Designing a minibinder for bacterial 1,4-alpha-glucan branching enzyme

The target is a bacterial 1,4-alpha-glucan branching enzyme, or possibly one domain of it.

Target sequence: MAEGKTTVDHDAIRKWVESRGGSPSRVKGTGGKSDAGLLRVDFGPAEEGLEKISWTEFFETFERNKLAFLYQDEDDSRFNKLIRRDGK

Starting binder: SMREAVKRAYREEGKKIKVLEIKDGDVLIEVHMFKQGGKMYVNYAHFEGDGIENNVMPLEKFTRKVVEEIAKNVSEEKAKFLYELLDLVQ

Predicted complex (target, then binder):
């Protein structure tokens, strides 16, 4: 398991992602009628298999699926992982 | 091919090129490369069950140790493609 921090704080997640040039996304073809599907954050040029979504849509699905955000709080790290809040 | 995708990534500024995809059971690993500001980056994603791990690093940080950690998630047979990628970008 990578060393890192876990948070469910929406503002903390948004600030961490945006400060590193990232944006909220979903995997194409996974969204449904009531959620955005498999969530990702995307860094760098737009990735073809991903769709950009709003932070509102991201966090609605994030809460619905009881997710947490695992990340490294190092200056230039972009390591992140979406995991369930109940952990392992 | 992986070699052609890697060459394309070195040539084209500002476009993510998928250079490797490995499926092994319910594990999916995707590796993209892109050039931004004249610098090369590797984007690694690992999908398994409900979880998704993601990292973007400068190419010089895509080391053998990083590849070894990624390789633990797939069979030895399929891990060879990760080492082939490493050889192509060194």
């Amino acid at each position: 398991m990578a060393e890192g921090k876990t948070t469910v704080d929406h503002d903390a997640i948004r600030k961490w992602v945006e400060s590193r040039g990232g944006s909220p996304s979903r995997v194409k073809g996974t969204g449904g009628k009531s959620d955005a599907g498999l969530l990702r954050v995307d860094f760098g040029p737009a990735e073809e298999g991903l769709e950009k979504i709003s932070w509102t849509e991201f966090f609605e699905t994030f809460e619905r699926n009881k997710l947490a955000f695992l990340y490294q709080d190092e200056d230039d790290s972009r390591f992140n992982k979406l995991i369930r809040r109940d952990g392992k | 091919s992986m070699r052609e995708a890697v060459k394309r990534a070195y040539r084209e500024e500002g476009k993510k090129i998928k250079v490797l995809e490995i499926k092994d059971g319910d594990v999916l690993i995707e590796v993209h490369m892109f050039k931004q500001g004249g610098k090369m980056y590797v984007n690694y994603a690992h999908f398994e069950g409900d979880g998704i791990e993601n990292n973007v690093m400068p190419l010089e940080k895509f080391t053998r140790k990083v590849v070894e950690e990624i390789a633990k998630n797939v069979s030895e047979e399929k891990a060879k493609f990760l080492y082939e990628l490493l050889d192509l970008v060194q």

All structures and changes in binding here come from prediction, not measurement.

1. Do the binder mutations N55M and V56E compromise recognition of the target? Yes, predicted recognition is severely compromised. In the starting binder, Asn55 lies against the target's Phe79 and hydrogen-bonds to its backbone, while Val56 rests on the target's Phe43 and Arg78. The variant cannot be placed reliably, but a charge beside that Phe43 ring is plausibly costly. The starting binder remains the working design.

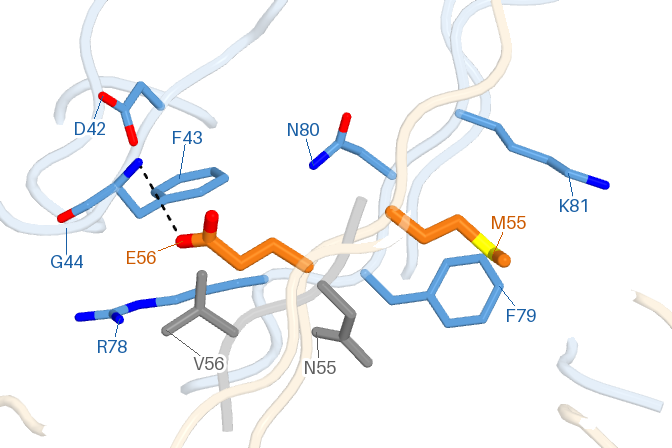
N55M and V56E near target Phe43, Arg78 and Phe79, with old side chains gray, new ones orange and target residues blue. These views use one predicted model apiece and draw its polar contacts as dashes; the description keeps to bonds found in a majority of the models.

2. Could K61G boost the binder's affinity for the target? No, binding is predicted to stay about level. Lys61, in a binder loop, forms a salt bridge with the target's Asp76, whereas glycine makes no lasting contact. The bridge therefore seems to contribute little. The mutation is not kept.

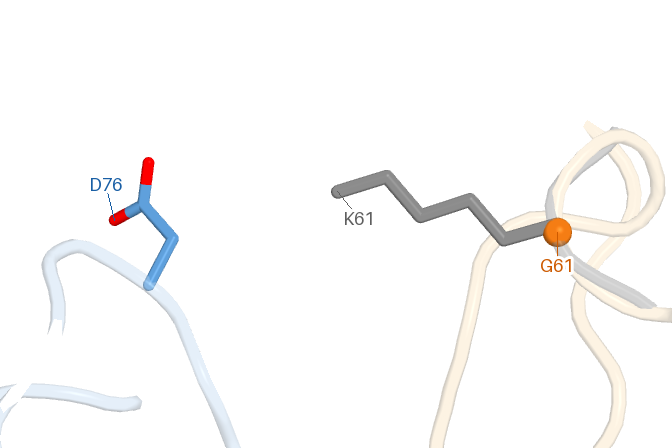
K61G beside target Asp76.

3. Is binding gained or reduced with F34Y and D50I? Neither; it is predicted to be about unchanged. On the binder's second strand, Tyr34 covers the target's Gly44 and Pro45 as phenylalanine does. In a binder loop, Ile50 keeps aspartate's contact with the target's Arg84 but gives up the salt bridge. The pair appears tolerated and is not carried forward.

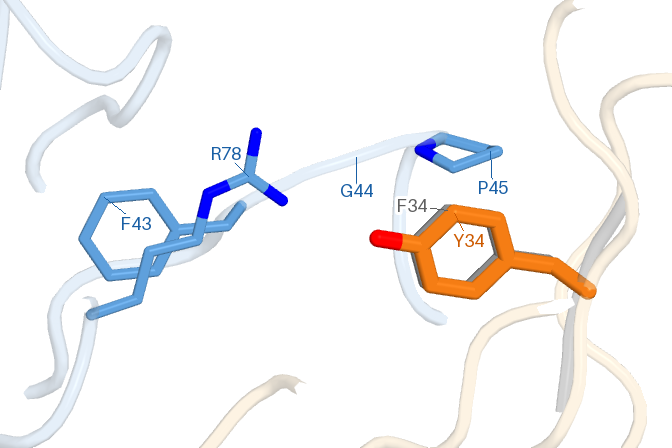
F34Y beside target Gly44 and Pro45.

4. Relative to the working design, is the variant with G14M and Q36S a tighter or a looser binder? Looser, by prediction. The binder's loop residue Gly14 and second-strand Gln36 only graze the target around Pro45. With no dependable placement for the variant, these slight contacts leave the loss unexplained. Both mutations are dropped.

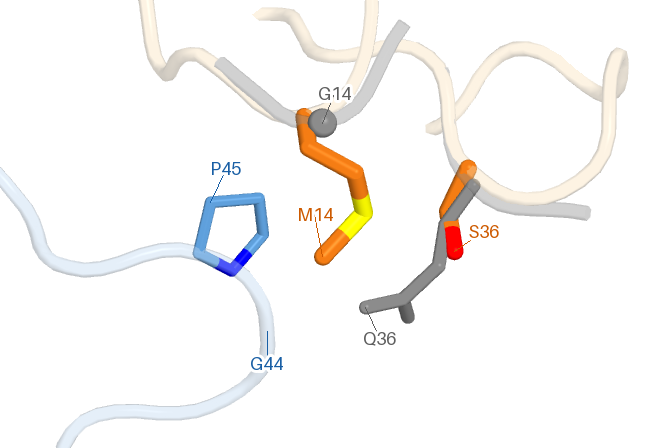
G14M and Q36S near target Gly44 and Pro45.

5. Is the variant with F47Y and G51E expected to keep, gain or lose binding? It is expected to gain a great deal. On the binder's third strand, Phe47 lies against the target's Arg40; tyrosine keeps that contact, adds a hydrogen bond to it and reaches the target's Val27. On the fourth strand, Gly51 only brushes the target's Leu82, while glutamate has a side chain to lay against the target's Ile83. Either mutation could account for the gain, and both enter the working design.

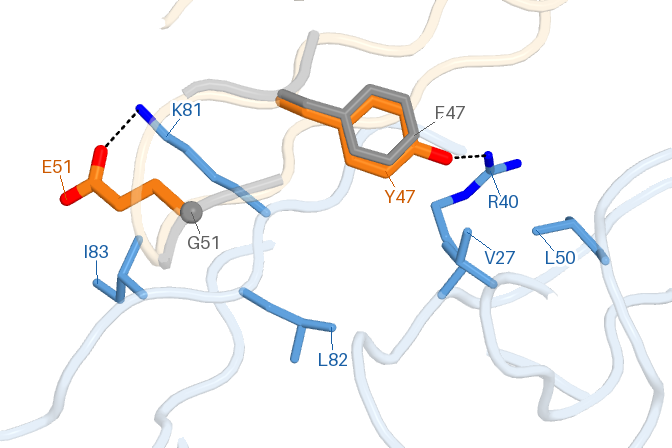
F47Y and G51E with target Val27, Arg40, Leu82 and Ile83.

6. Do K16R and N54S compromise recognition of the target? Yes, the predicted loss is large. At binder loop position 16, arginine preserves lysine's salt bridges to the target's Asp42 and Glu47. On the fourth strand, Ser54 keeps the backbone pairing with the target's Asn80 but loses asparagine's hydrogen bonds to the target's Arg40 and Val41 backbone. The short serine is the likelier cause, though it is not tested alone. Neither mutation is kept.

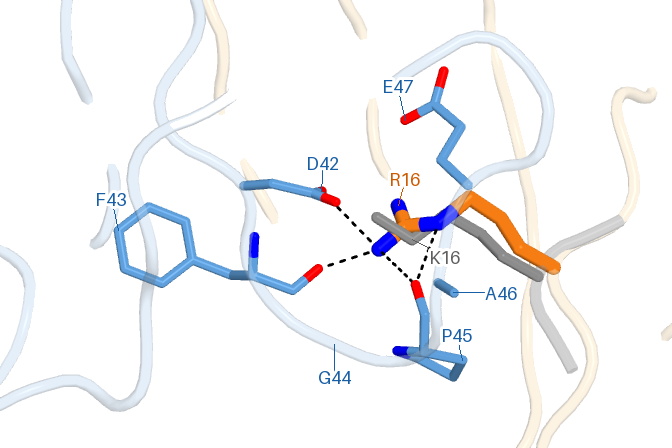
K16R among target Asp42, Phe43, Pro45 and Glu47.

7. Could H32Y with V56I boost affinity for the target? No, the pair is predicted to reduce binding sharply. Tyr32, on the binder's second strand, touches the target's Glu47 as histidine does, and the binder's Ile56 retains valine's contacts with the target's Phe43 and Arg78. The contacts do not explain the drop, although both replacements are larger and might crowd the interface. The working design stands.

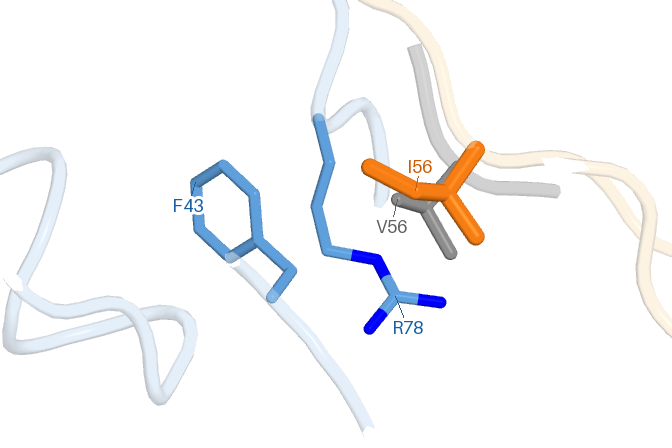
V56I against target Phe43 and Arg78.

8. Is binding gained or reduced with K15G? Neither; computed binding is about the same. The binder's Lys15 sits in a loop that skims the target's Pro45, and glycine is similarly peripheral. Next door, Lys16 gains a backbone hydrogen bond with the target's Ala46, while the binder's Asn54 trades its hydrogen bond to the target's Arg40 for simple contact. Lys15 seems dispensable but stays.

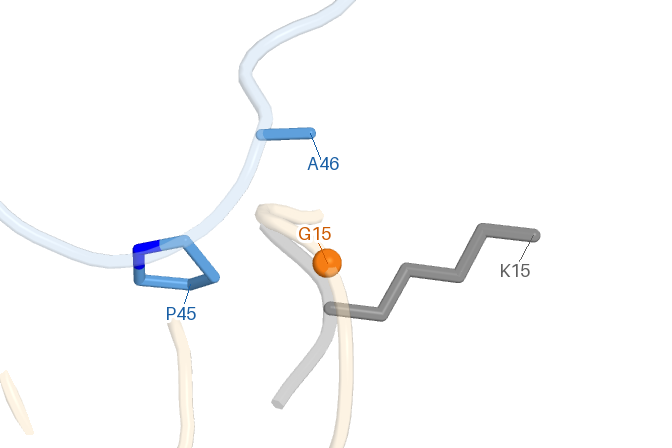
K15G near target Pro45 and Ala46.

9. Compared with the working design, is the variant with H32S and V56W tighter or looser? Much looser, the prediction says. The mutations replace the binder's contacts with the target's Glu47, Phe43 and Arg78, and no trustworthy bound arrangement emerges. Tryptophan may be too bulky for valine's place, though losing histidine could also matter. Both are discarded.

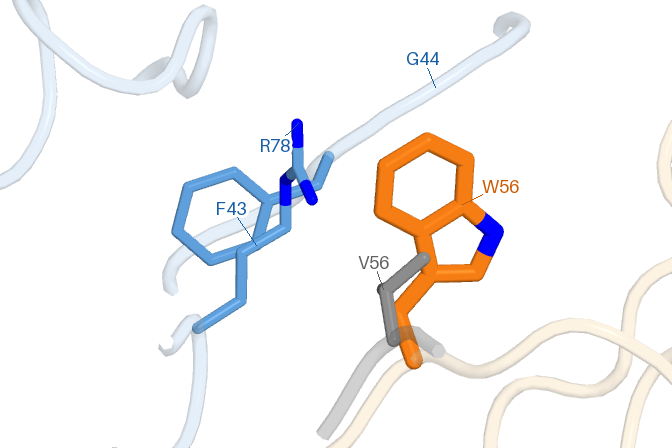
V56W near target Phe43, Gly44 and Arg78.

10. Should the variant with E51D and E53D be expected to keep, gain or lose binding? It is predicted to lose heavily. Both fourth-strand side chains keep their charge but become shorter. The binder's Asp51 no longer reaches the target's Ile83, and its Asp53 leaves the target's Phe79 while forming a salt bridge with the target's Lys81. Reach appears to matter more than charge pairing here, and the glutamates stay.

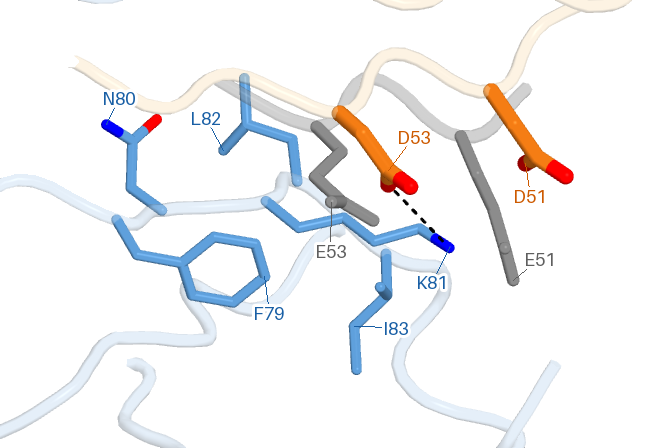
E51D and E53D alongside target Phe79, Lys81 and Ile83.

11. Do A45G and N54D compromise recognition of the target? Yes, modelled recognition is weaker. Glycine removes a faint contact between the binder's third strand and the target's Arg40. The binder's Asp54 loses the same hydrogen bonds as serine in step 6, and its Tyr47 slips off the target's Val27. Aspartate lacks asparagine's donor NH2 group, which suggests that the amide matters. Neither mutation is adopted.

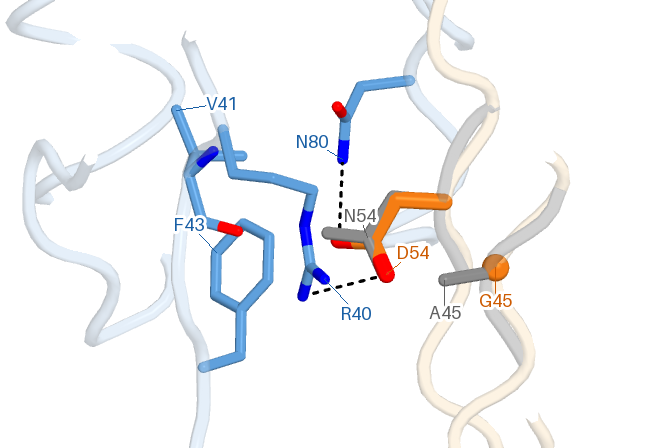
A45G and N54D with target Arg40, Val41 and Asn80.

12. Could K16Y with Q36D strengthen binding to the target? No, the pair is expected to weaken binding greatly. The variant's position on the target is uncertain, but tyrosine cannot reproduce lysine's salt bridges with the target's Asp42 and Glu47. The binder's Asp36 also brings negative charge toward this acidic stretch, so poor charge matching is a reasonable inference. The working design is unchanged.

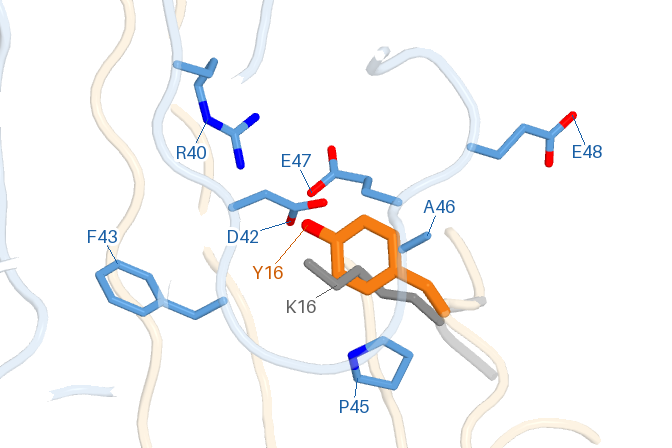
K16Y near target Asp42, Pro45 and Glu47, with the variant laid onto the earlier design's pose.

13. Is binding gained or reduced with H32Y and V56Y? Reduced, and by a wide predicted margin. The binder's Tyr32 adds a hydrogen bond to the target's Glu47, and its Tyr56 bonds to the target's Asp42 and Phe43 backbone. However, the binder's Lys16 and Asn55 lose their bonds to the target backbone at Phe43 and Phe79, respectively. The larger rings may gain bonds at the expense of the surrounding fit. Both are left behind.

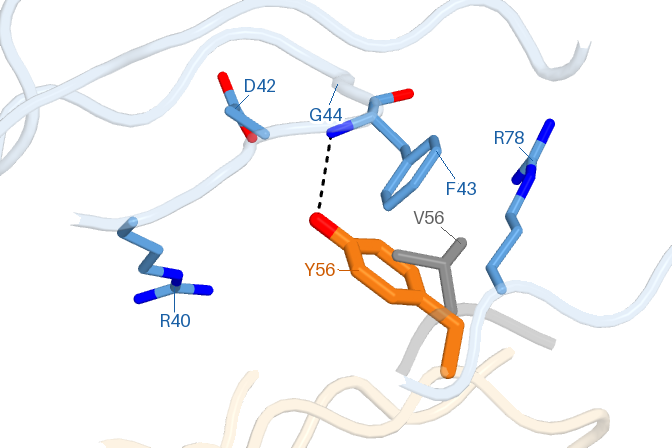
V56Y with target Asp42, Phe43 and Arg78.

14. Relative to the working design, is the E53K variant a tighter or a looser binder? Looser, as computed. Lysine lies against the target's Phe79 and Lys81 just as glutamate does, but it puts a positive charge near another, which may be unfavorable. Among other shifts, the binder's Asn54 loses its hydrogen bond to the target's Val41 backbone. Glu53 stays in the binder.

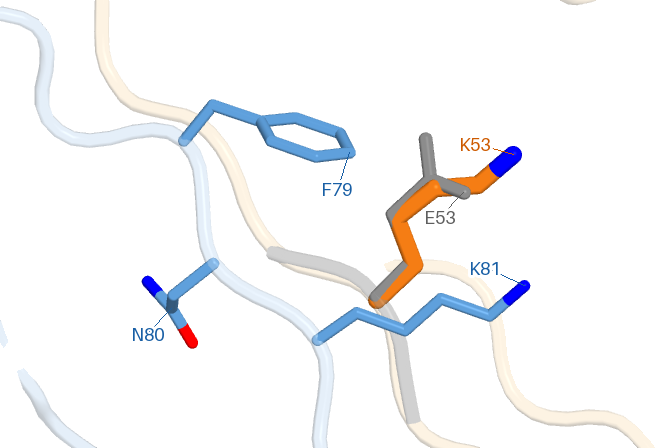
E53K beside target Phe79 and Lys81.

15. Is the variant with F34N and E51D expected to keep, gain or lose binding? A large loss is predicted. No reliable complex is obtained, so the explanation rests on earlier contacts. Asparagine removes the binder ring that covers the target's Gly44 and Pro45, and aspartate may again fall short of the target's Ile83. Neither is carried forward.

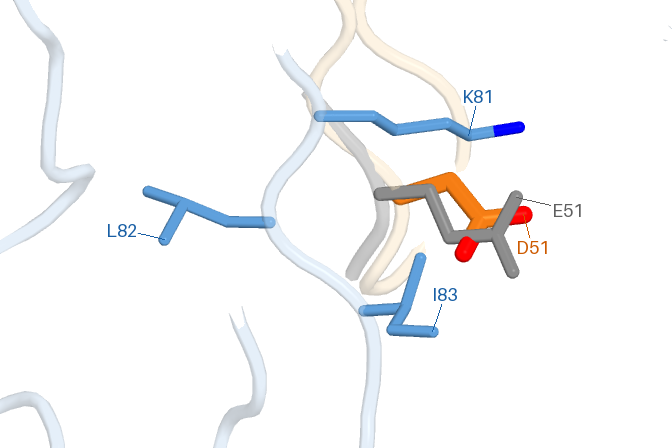
E51D near target Lys81, Leu82 and Ile83.

16. Do H32R and I52Y compromise recognition of the target? Yes, recognition is predicted to suffer. The binder's Arg32 gains a salt bridge with the target's Glu47. On the fourth strand, Ile52 touches the target's Leu38 and Arg40, whereas tyrosine touches its Arg40 and Leu82. The binder's Tyr47 loses its hydrogen bond to that arginine and its contact with the target's Val27, perhaps because the new ring crowds it. The pair is dropped.

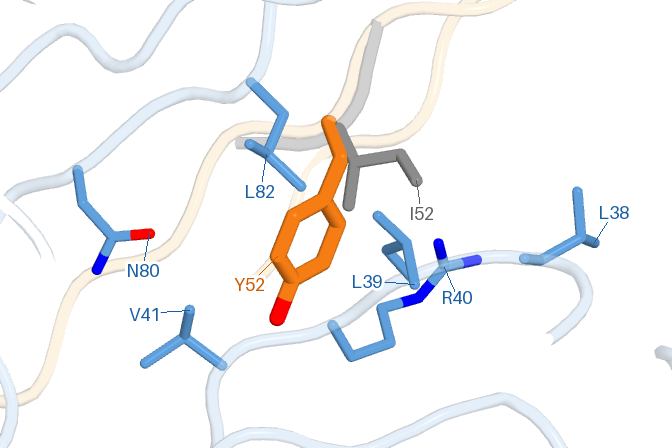
I52Y among target Leu38, Arg40 and Leu82.

17. Could I52T boost the binder's affinity for the target? Yes, it is predicted to boost binding. Threonine gives up isoleucine's contacts with the target's Leu38 and Arg40. It keeps the backbone pairing with the target's Leu82, settles against that residue and adds a hydrogen bond to its backbone. A small branched side chain with a hydroxyl seems well suited to this strand edge. Elsewhere, the binder's His32 bonds to the target's Glu47, and its Glu51 reaches the target's Arg84. I52T joins the working design.

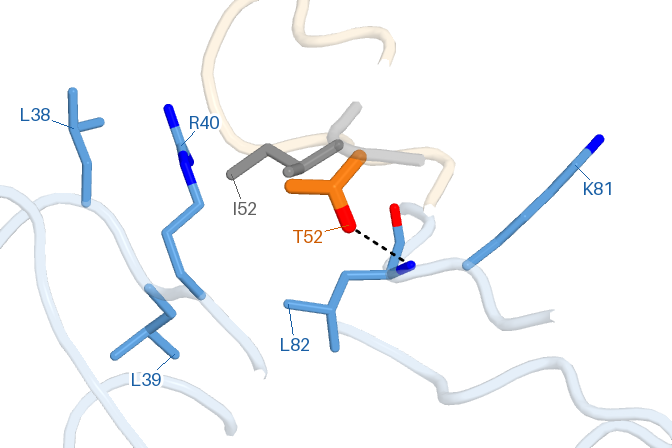
I52T with target Leu38, Arg40 and Leu82.

18. Is binding gained or reduced with D50L and E51Y? Neither; it is expected to stay about level. The binder's Leu50 exchanges aspartate's salt bridge with the target's Arg84 for contact with the target's Asn65. Its Tyr51 stays on the target's Ile83 and picks up nearby Lys81, but loses glutamate's hold on Arg84. These trades may cancel, and the working design stands.

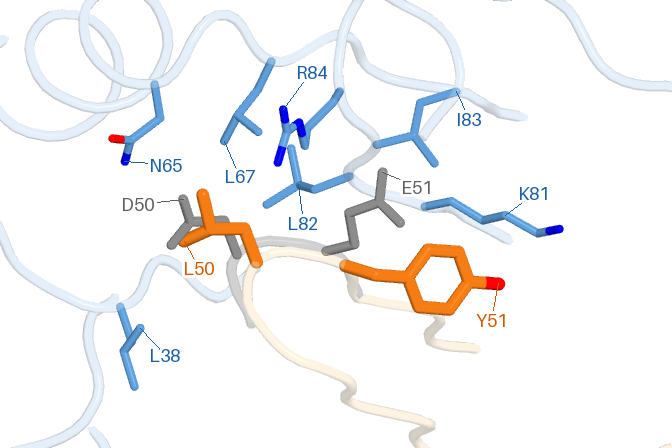
D50L and E51Y near target Asn65, Lys81, Ile83 and Arg84.

19. Compared with the working design, is the variant with N43Q and D50I tighter or looser? Tighter, by prediction. On the binder's third strand, Asn43 hardly reaches the target's Glu47; the longer glutamine hydrogen-bonds to it, while the binder's His32 ceases to. The binder's Ile50 trades the salt bridge with the target's Arg84 for packing against the target's Asn65 and Leu67. D50I is also part of the neutral pair in step 3, in a different background, so the credit cannot be assigned. Both mutations are kept.

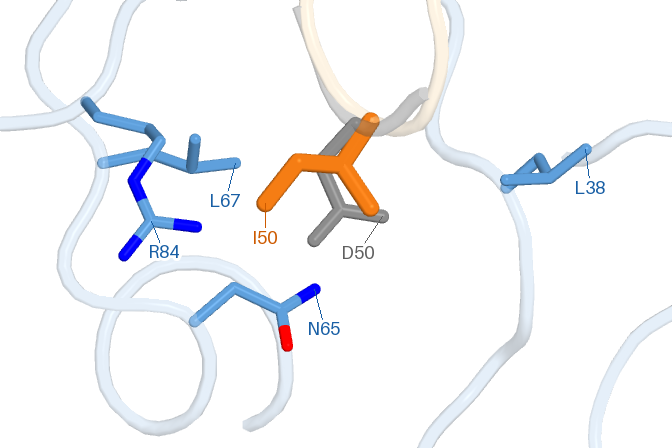
D50I with target Asn65, Leu67 and Arg84.

The best design overall comes from step 19. It carries N43Q, F47Y, D50I, G51E and I52T, and is predicted to bind far better than the starting binder, with a confidently modelled interface.

Final binder: SMREAVKRAYREEGKKIKVLEIKDGDVLIEVHMFKQGGKMYVQYAHYEGIETENNVMPLEKFTRKVVEEIAKNVSEEKAKFLYELLDLVQ

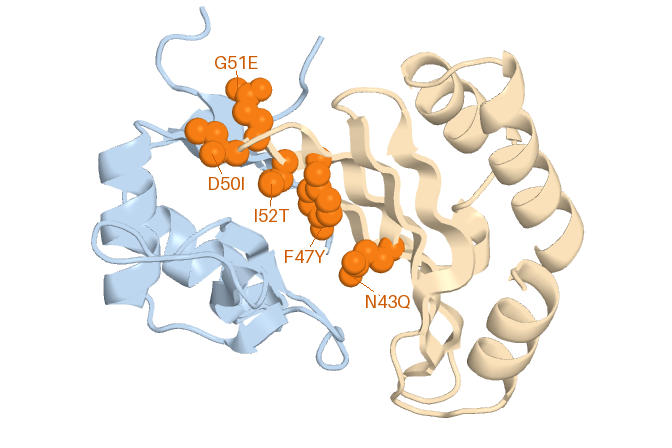
The final complex, with the target pale blue, the binder pale orange and the side chains that differ from the start as orange spheres.

The predictions favor a binder whose fourth strand pairs with the target's backbone at Asn80 and Leu82. Along that binder strand, they favor a side chain at 51 long enough to reach the target's Ile83, a small hydroxyl-bearing threonine at 52, glutamate at 53, asparagine amides at 54 and 55, and a compact valine at 56. Only the preferences at 52 and 53 are supported by single mutations; the rest are inferred from pairs.

Facing the target's acidic stretch from Asp42 to Glu47, the favored binder has a positive lysine at 16, histidine at 32, an aromatic ring at 34 and a hydrogen-bonding glutamine at 43. It also lays Tyr47 against the target's Arg40 and accommodates a nonpolar residue at 50, near the target's Asn65 and Leu67.

The changes to avoid, by these predictions, are added bulk or charge at binder position 56, shortening to aspartate at 51 and 53, positive charge at 53, and loss of the amide at 54 or the charge at 16. The salt bridges from binder positions 50 and 61 appear dispensable, and new polar bonds seem of little use when they disturb the neighboring fit.